# Side-chain edits in a nanobody directed at MsrA

The target was peptide methionine sulfoxide reductase MsrA from a Bacteroidales bacterium, a member of an enzyme family that repairs oxidized methionine. The site consisted of several β-strands and their flanking loops, which presented aromatic side chains and exposed backbone to the binder, a 113-residue nanobody.

Target sequence: MKRNLQAIWFAGGCFWGLQKFFNLIHGVTDTEVGYINGNTPNPTYEEVYTDTTGYMECVKVLYDTDILDLEDLIRFFFKAIDPTREDGQAGDIGTRYKSGIFYHPGYTSDAAIAQKVHEDVSKEYSVTLHVEIGPVESYYPAEEYHQNYLDKNPGGYCHISPQLYEFAKKANRK

Starting binder sequence: QVQLQESGGGLVQAGGSLRLSCAASGNVNSYGYMGWYRQAPGKEREFVAAIIGPDFTDYADSVKGRFTISRDNAKNTVYLQMNSLKPEDTAVYYCASFGGKYWGQGTQVTVSS

The predicted pose of the binder on its target:
Amino acid sequence: MKRNLQAIWFAGGCFWGLQKFFNLIHGVTDTEVGYINGNTPNPTYEEVYTDTTGYMECVKVLYDTDILDLEDLIRFFFKAIDPTREDGQAGDIGTRYKSGIFYHPGYTSDAAIAQKVHEDVSKEYSVTLHVEIGPVESYYPAEEYHQNYLDKNPGGYCHISPQLYEFAKKANRK
Amino acid sequence: QVQLQESGGGLVQAGGSLRLSCAASGNVNSYGYMGWYRQAPGKEREFVAAIIGPDFTDYADSVKGRFTISRDNAKNTVYLQMNSLKPEDTAVYYCASFGGKYWGQGTQVTVSS
Repeated sequence: MKRNLQAIWFAGGCFWGLQKFFNLIHGVTDTEVGYINGNTPNPTYEEVYTDTTGYMECVKVLYDTDILDLEDLIRFFFKAIDPTREDGQAGDIGTRYKSGIFYHPGYTSDAAIAQKVHEDVSKEYSVTLHVEIGPVESYYPAEEYHQNYLDKNPGGYCHISPQLYEFAKKANRK
Repeated sequence: QVQLQESGGGLVQAGGSLRLSCAASGNVNSYGYMGWYRQAPGKEREFVAAIIGPDFTDYADSVKGRFTISRDNAKNTVYLQMNSLKPEDTAVYYCASFGGKYWGQGTQVTVSS
């Protein structure tokens, strides 16, 4: 009954498309969209939308460590975003759309893995990356309407390309 | 700024139970990170339990099944119910908030054989 599950939180643009990306990765067992590391209690989508609360849209990812290594999961995340963007992703502009990797504070090894991957990816670029790495300070699940939105609304807004979804399906297959 | 105050520590026989409390004041976040850590003499501080958001909880392997973290948002208080205590659980227990930005002063738990 005990599973080898771990949690990590990713921010990288609109969480609708990002949640779908992670759901396709072999070894990801569950996801939830929400708001992370802001300054107010109990934020709503409308409050976060103002870009005044400090929250970023994020995806909580539960994964099976027997199937999926954290280093690989973080590398897959970097494929799903433009890590050079400071102001958001694609056409989604605002501080709520900034990119980040947020780890469980009790697992300092996860911080080290995230820093290692960030350093490796940085070597591929001529400019500074804008992907925050830090502990979870606060997290609130988003409203049920937002959960698995693209599964419920296949024609909905998505900033992630079909090619990236095909990548996600194959990424952790051996 | 957040202030944290632990309470509920003490001396207990092996097999016994204690309930620790961590009261938060100041700019508290109702669904923020709250974690329990412990430090035994001569050892590094280690993770014990955490609650992240309204319902996500996690535990160190050494305490799974024996310890339960819970939160009362109306009181801005987090609890650690510790059952089936062992001498190895003897430590100063600290609560932490905001991913480890703020810490309490600690409460001593001593489990006798």

In the starting model, the binder's CDR1 loop lay along target Glu137 and Tyr140, CDR2 covered the surface around target Trp9 and His104, and CDR3 reached target Glu137. Binder framework residues Tyr37 and Phe47 rested against the target loop spanning His104 to Tyr107.

All structures, and all judgments of whether binding rose, fell or held, were computed rather than measured. Each candidate was made from, and compared with, the best design so far, called the parent sequence.

## Asn29Leu/Phe56Tyr

Binder Asn29 in CDR1 hydrogen-bonded to target Tyr140, while Phe56 in CDR2 lay against target Ala7, Trp9 and Leu62. With Asn29Leu/Phe56Tyr, the predicted association with the target deteriorated sharply.

The candidate could not be placed reliably and was dropped. Losing a hydrogen bond or pushing a hydroxyl into a nonpolar patch could each have been responsible.

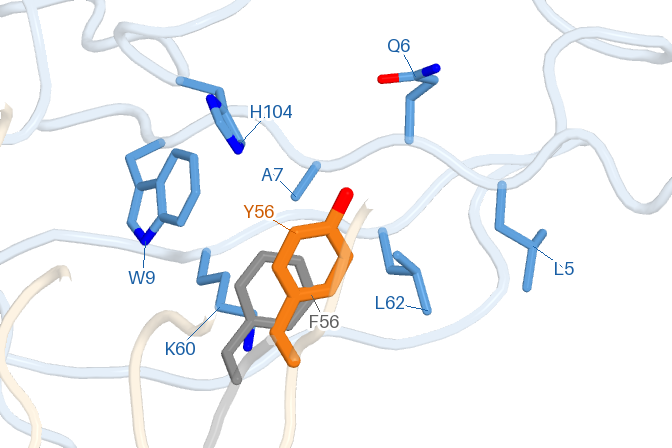
Phe56Tyr near target Ala7, Trp9 and Leu62, with the old side chain in gray, the new one in orange and target residues in blue. Throughout, dashed lines are the polar contacts of just the one model drawn; some don't hold up in repeat predictions, and the text doesn't count them.

## Pro54Ile/Phe98Leu

Binder Pro54 in CDR2 rested on target Pro141, and Phe98 in CDR3 on target Glu137. Relative to the parent sequence, Pro54Ile/Phe98Leu was predicted to be highly detrimental to binding.

Ile54 still met target Pro141, but Leu98 only grazed target Val136 and Glu137, and binder Tyr33 lost its packing against the latter. Looser packing or the loss of proline's backbone constraint may have contributed. Neither edit was kept.

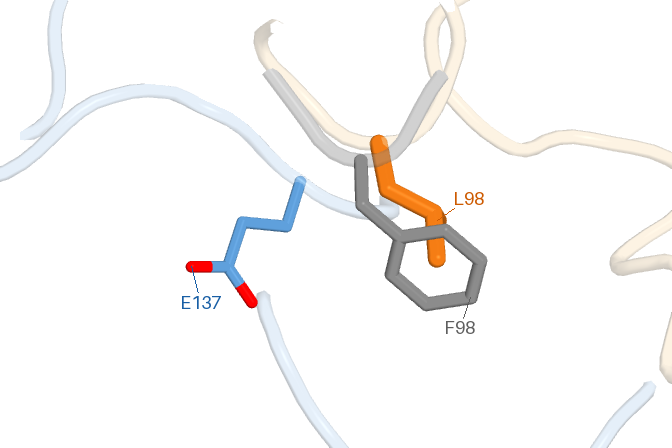
Phe98Leu beside target Glu137.

## Gly32Asp

Binder Gly32 in CDR1 made only faint contact with target Glu137 and Ser138. Introducing Gly32Asp gave a steep decline in computed binding.

No dependable pose emerged, and the edit was discarded. Aspartate probably crowded a tight spot and brought a negative charge close to target Glu137.

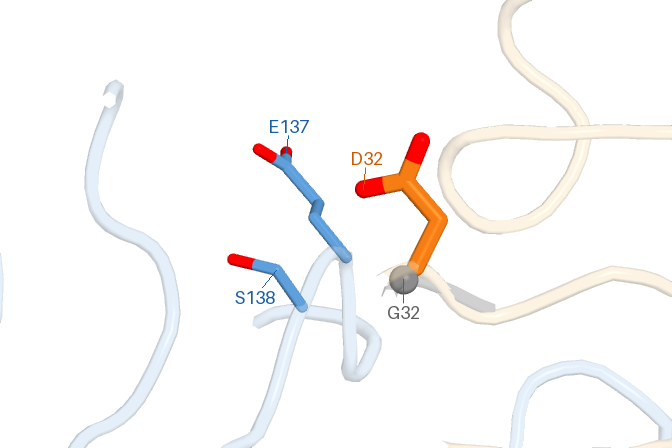
Gly32Asp superimposed on the parent pose, with target Glu137 and Ser138.

## Ser30Asp/Tyr31Asn

In CDR1, binder Ser30 brushed target Asn42 and Tyr140, while binder Tyr31 packed against that tyrosine and made a backbone hydrogen bond to it. With Ser30Asp/Tyr31Asn, the modelled association improved, and both edits entered the parent sequence.

Asp30 now supplied the backbone hydrogen bond to target Tyr140, and Asn31 maintained the packing. Binder Tyr37 also gained a hydrogen bond to the backbone of target Pro105. The loop may have settled more comfortably with short polar residues, although the two contributions could not be separated.

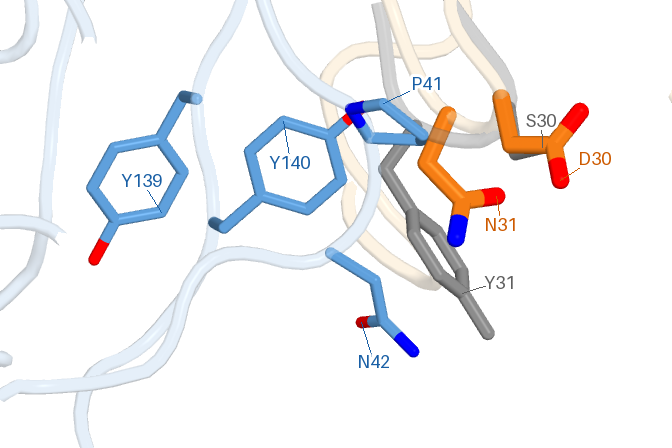
Ser30Asp/Tyr31Asn with target Pro41, Asn42, Tyr139 and Tyr140.

## Asn29Leu

Binder Asn29 now only skimmed target Tyr140 and the target loop from Gly38 to Pro41. On its own, Asn29Leu was predicted to benefit binding, and it was carried forward.

Leu29 packed against target Thr40 and Pro41, and binder Asn31 gained a hydrogen bond to target Asn42. Binder Tyr33 lost its backbone hydrogen bond with target Glu137, and binder Ile52 its contact with target His104. Leucine apparently suited the loop's nonpolar atoms better than a loosely engaged amide. This cast suspicion on Phe56Tyr in the first candidate, although the neighboring CDR1 residues had since changed.

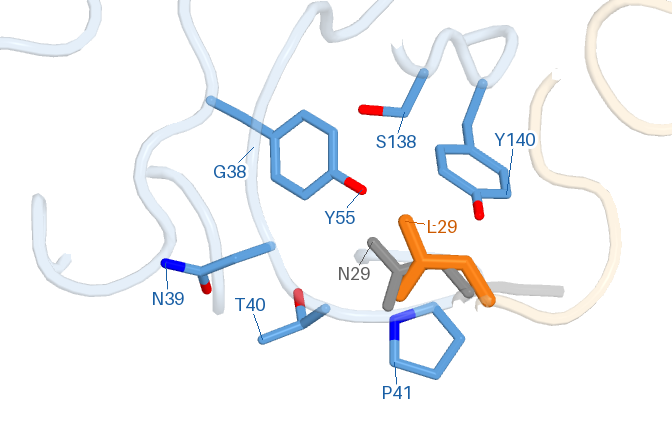
Asn29Leu beside target Gly38, Asn39, Thr40, Pro41 and Tyr140.

## Asp30Gln/Pro54Val

Binder Asp30 made a backbone hydrogen bond to target Tyr140, and binder Pro54 contacted target Pro141. Introducing Asp30Gln/Pro54Val produced a large fall in predicted binding, so the parent sequence stood.

Gln30 hydrogen-bonded to target Asn42 instead, and Val54 still reached target Pro141. Binder Leu29 lost its packing on target Pro41, while binder Asp58 gained packing on target Tyr107. A shifted CDR1 or a less constrained CDR2 could have explained the result.

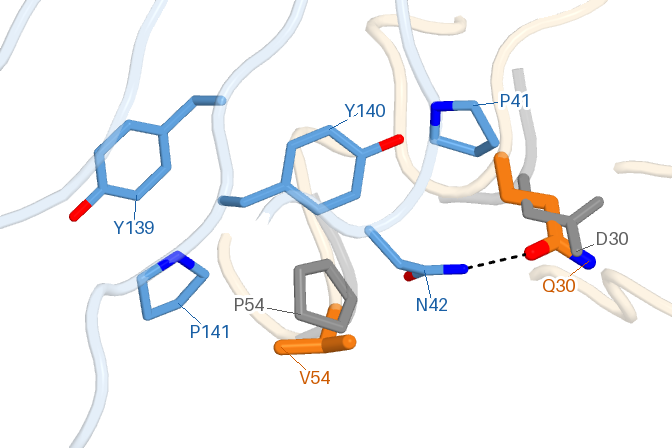
Asp30Gln/Pro54Val with target Pro41, Asn42, Tyr140 and Pro141.

## Phe98Gly/Gly100Asn

In CDR3, binder Phe98 leaned on target Glu137, whereas binder Gly100 had no consistent partner. With Phe98Gly/Gly100Asn, the computed association strengthened, and the pair was adopted.

Gly98 hardly met target Glu137, but Asn100 hydrogen-bonded to the backbone of target Pro105, taking over from binder Tyr37. Binder Tyr33 recovered its backbone bond with target Glu137, and binder Ile52 its contact with target His104. The new amide, the added flexibility or both may have seated the binder better.

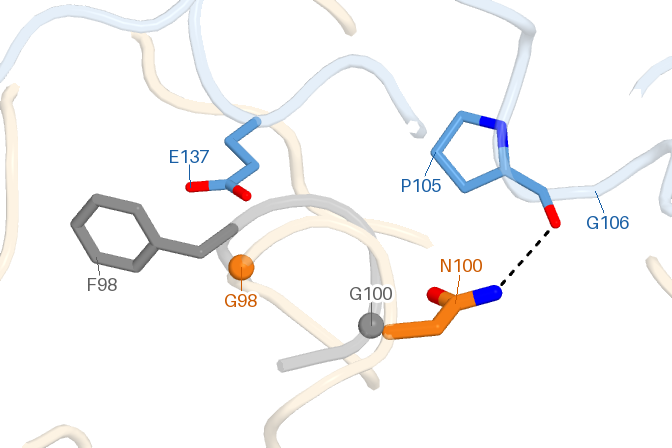
Phe98Gly/Gly100Asn with target Pro105, Gly106 and Glu137.

## Gly32Asn/Gly99Tyr

Binder Gly32 lightly touched target Glu137 and Tyr140, and Gly99 in CDR3 skirted target Pro105 and Pro135 through Glu137. Gly32Asn/Gly99Tyr was predicted to be severely detrimental to binding and was rejected.

The model offered no trustworthy arrangement of the complex. Either glycine may have allowed a close approach or a backbone turn that a larger residue prevented.

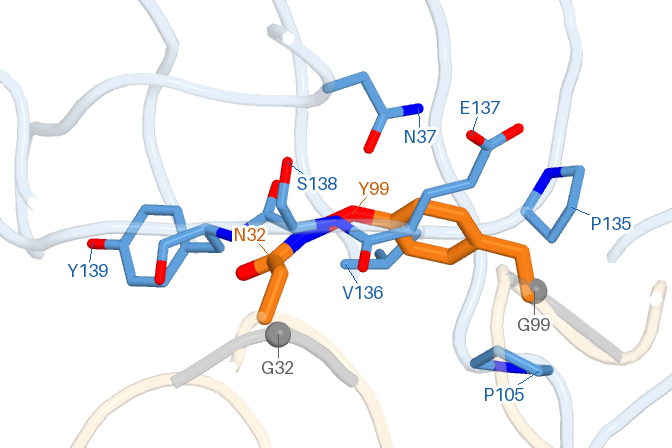
Gly32Asn/Gly99Tyr superimposed on the parent pose, with target Pro105, Pro135, Val136 and Glu137.

## Asp58Leu

Binder Asp58 in CDR2 hydrogen-bonded to target His104 and Tyr107 and packed against the histidine. Introducing Asp58Leu brought a decline in predicted binding, and aspartate was retained.

Leu58 preserved the packing but could form neither hydrogen bond, which was the likely cost. Binder Ile52 also lost contact with target His104, binder Asn100 exchanged its bond to target Pro105 for packing, and binder Phe56 picked up target Lys60.

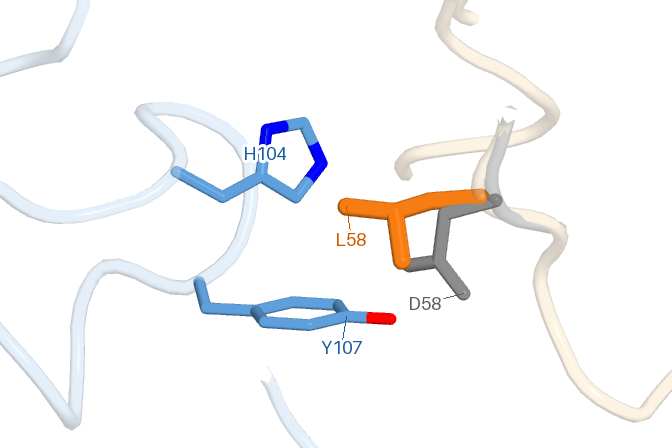
Asp58Leu with target His104 and Tyr107.

## Tyr33Glu

Binder Tyr33 in CDR1 packed against target Pro105 and Glu137 and shared a backbone-to-backbone hydrogen bond with the latter. With Tyr33Glu, the modelled association weakened greatly, and the edit was not kept.

The binder took a different pose, in which Glu33 grazed target Ser161, Gln163 and Leu164, and binder Leu29 lost a contact with target Asn39. Replacing the ring with a carboxylate next to target Glu137 probably disfavored the original placement.

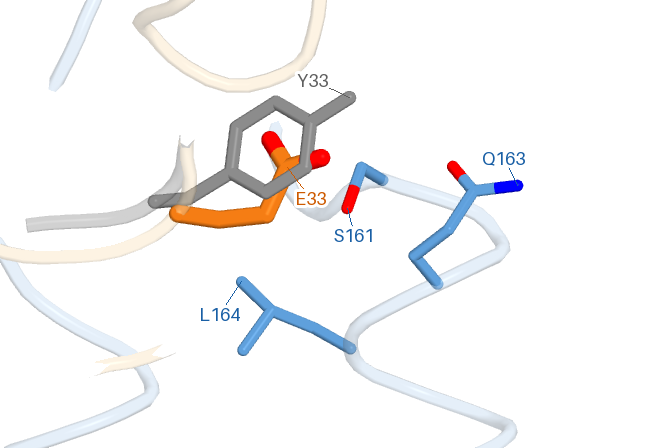
Tyr33Glu with target Ser161, Gln163 and Leu164, the parent binder superimposed on the candidate's pose.

## Gly98Tyr

Binder Gly98 was in marginal contact with target Glu137. Gly98Tyr was predicted to be roughly neutral for binding, and glycine stayed.

Tyr98 engaged that glutamate just as lightly. Tolerance of both extremes of size suggested that this side chain mattered little, and pointed tentatively to Gly100Asn and Pro54Ile as the influential edits in the earlier pairs.

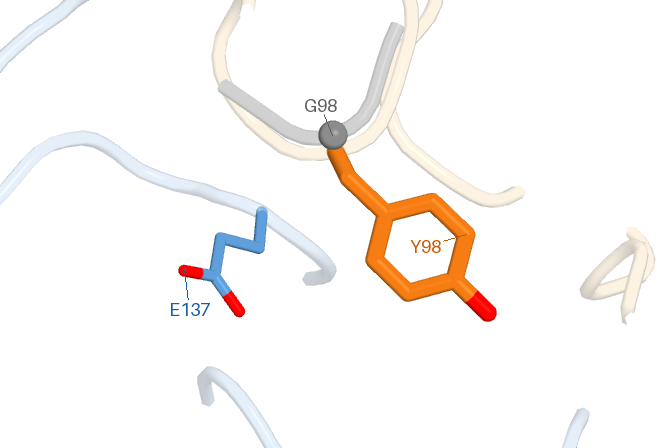
Gly98Tyr beside target Glu137.

## Phe56Leu/Asn100Glu

Binder Phe56 covered target Ala7 and Trp9, and binder Asn100 bonded to the backbone of target Pro105. Introducing Phe56Leu/Asn100Glu lowered computed binding, and the pair was set aside.

Leu56 reached only target Trp9, while Glu100 packed on target Pro105 without a hydrogen bond. Binder Asp30 and Asn31 also lost their bonds to target Tyr140 and Asn42, respectively. Leucine covers less surface than phenylalanine, and a carboxylate cannot donate to a backbone carbonyl, so either edit could have contributed.

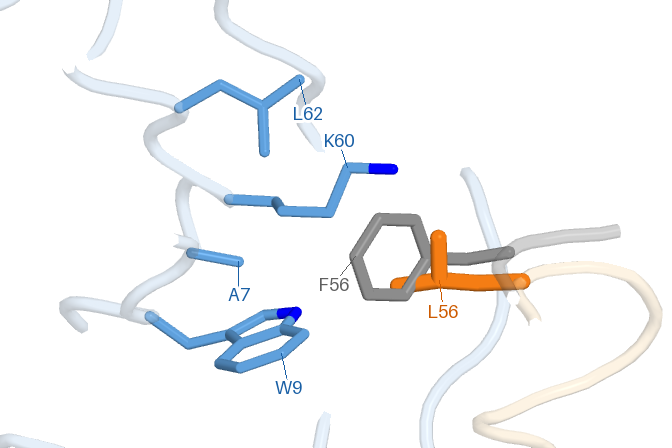
Phe56Leu with target Ala7, Trp9, Lys60 and Leu62.

## Tyr59Phe

Binder Tyr59 in CDR2 made only glancing contact with target Tyr107. With Tyr59Phe, the predicted association seemed to hold, and the parent sequence was left unchanged.

Phe59 remained equally peripheral, suggesting that the hydroxyl contributed little to the interface.

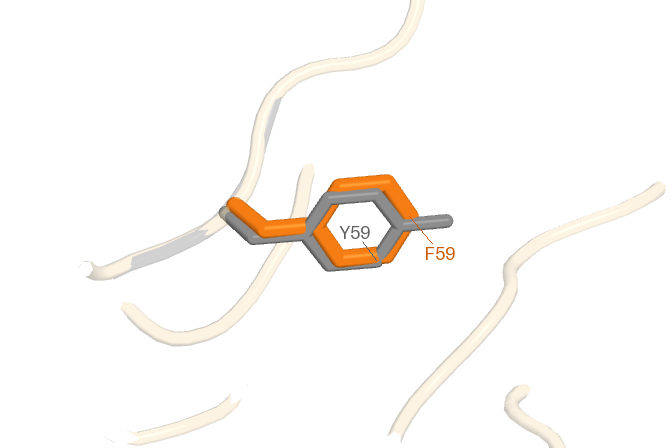
Tyr59Phe, with no target residue near enough to be drawn.

## Asp58Tyr/Gly99Arg

Binder Asp58 hydrogen-bonded to target His104 and Tyr107, while binder Gly99 brushed target Pro105 and Pro135 through Glu137. Relative to the parent sequence, Asp58Tyr/Gly99Arg was computed to be strongly detrimental to binding.

The candidate had no well-defined pose and was discarded. Tyrosine may have disrupted the aspartate's polar contacts, and arginine may not have fitted where glycine had sat.

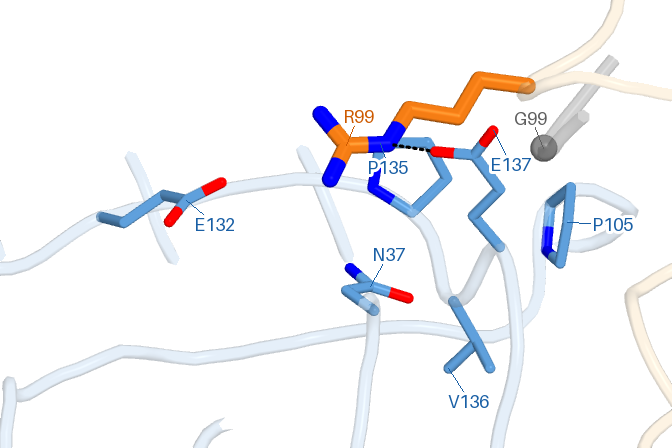
Gly99Arg with target Pro105, Glu132, Pro135, Val136 and Glu137.

## Ile52Trp/Pro54Gly

In CDR2, binder Ile52 lay against target Trp9 and His104, and binder Pro54 against target Pro141. Introducing Ile52Trp/Pro54Gly caused a large drop in predicted binding, and neither edit was retained.

Placement was too uncertain to assign contacts. The bulky indole could have overfilled the available space, or glycine could have loosened the loop.

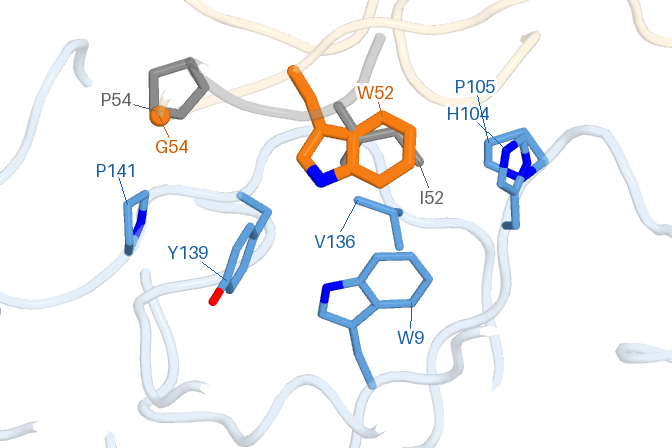
Ile52Trp/Pro54Gly with target Trp9, His104, Tyr139 and Pro141.

## Tyr33Met/Gly99Lys

Binder Tyr33 engaged target Pro105 and Glu137, both of which binder Gly99 also touched lightly. With Tyr33Met/Gly99Lys, the computed association deteriorated greatly, and the parent sequence was kept.

No reliable complex was obtained. Loss of the aromatic ring and crowding at binder position 99 were both plausible causes, consistent with the other variants at these positions.

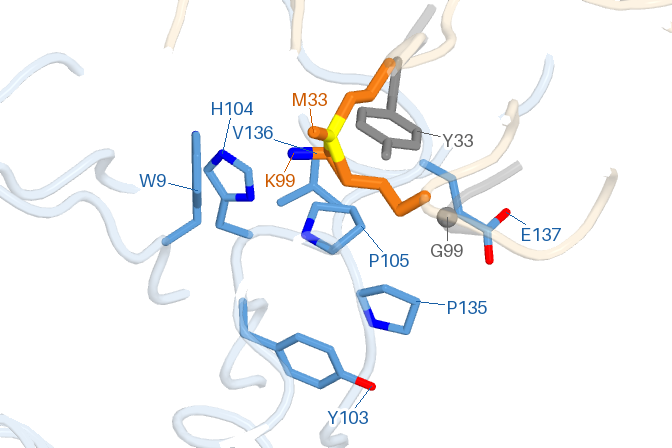
Tyr33Met/Gly99Lys superimposed on the parent pose, with target His104, Pro105, Val136 and Glu137.

## The resulting design and the target's preferences

The best design carried Asn29Leu/Ser30Asp/Tyr31Asn/Phe98Gly/Gly100Asn. Its predicted binding was far better than that of the starting binder, and its interface was modelled with confidence.

Final binder sequence: QVQLQESGGGLVQAGGSLRLSCAASGNVLDNGYMGWYRQAPGKEREFVAAIIGPDFTDYADSVKGRFTISRDNAKNTVYLQMNSLKPEDTAVYYCASGGNKYWGQGTQVTVSS

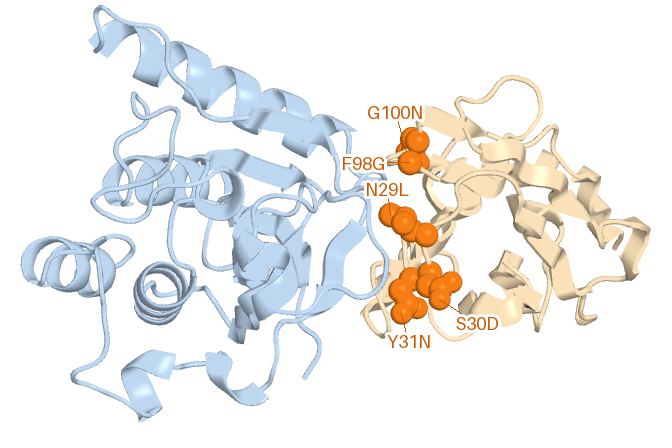
The final complex, with the target in pale blue, the binder in pale orange and side chains that differ from the start as orange spheres.

In CDR1, the predictions favored a nonpolar leucine at position 29 against target Asn39, Thr40 and Pro41, followed by the short polar pair Asp30 and Asn31 at target Tyr140 and Asn42. They also favored aromatic Tyr33 against target Pro105 and Glu137.

In CDR2, the preferred arrangement placed hydrophobic Ile52 and Phe56 around target Trp9, Pro54 on target Pro141, and Asp58 within hydrogen-bonding reach of target His104 and Tyr107. In CDR3, the amide of Asn100 bonded to the backbone of target Pro105. Framework Tyr37 bonded to the backbone of target Gly106 and framework Phe47 covered the same loop, though neither was varied. Binder position 98 accepted glycine or tyrosine, and position 59 tyrosine or phenylalanine.

The predictions argued most directly against acidic residues at binder positions 32 and 33, near target Glu137, and against a nonpolar replacement for binder Asp58. Every candidate that replaced binder Pro54, Phe56 or Gly99 also fared worse, but each carried a second edit, so the case for preserving that proline, ring and glycine remained an inference.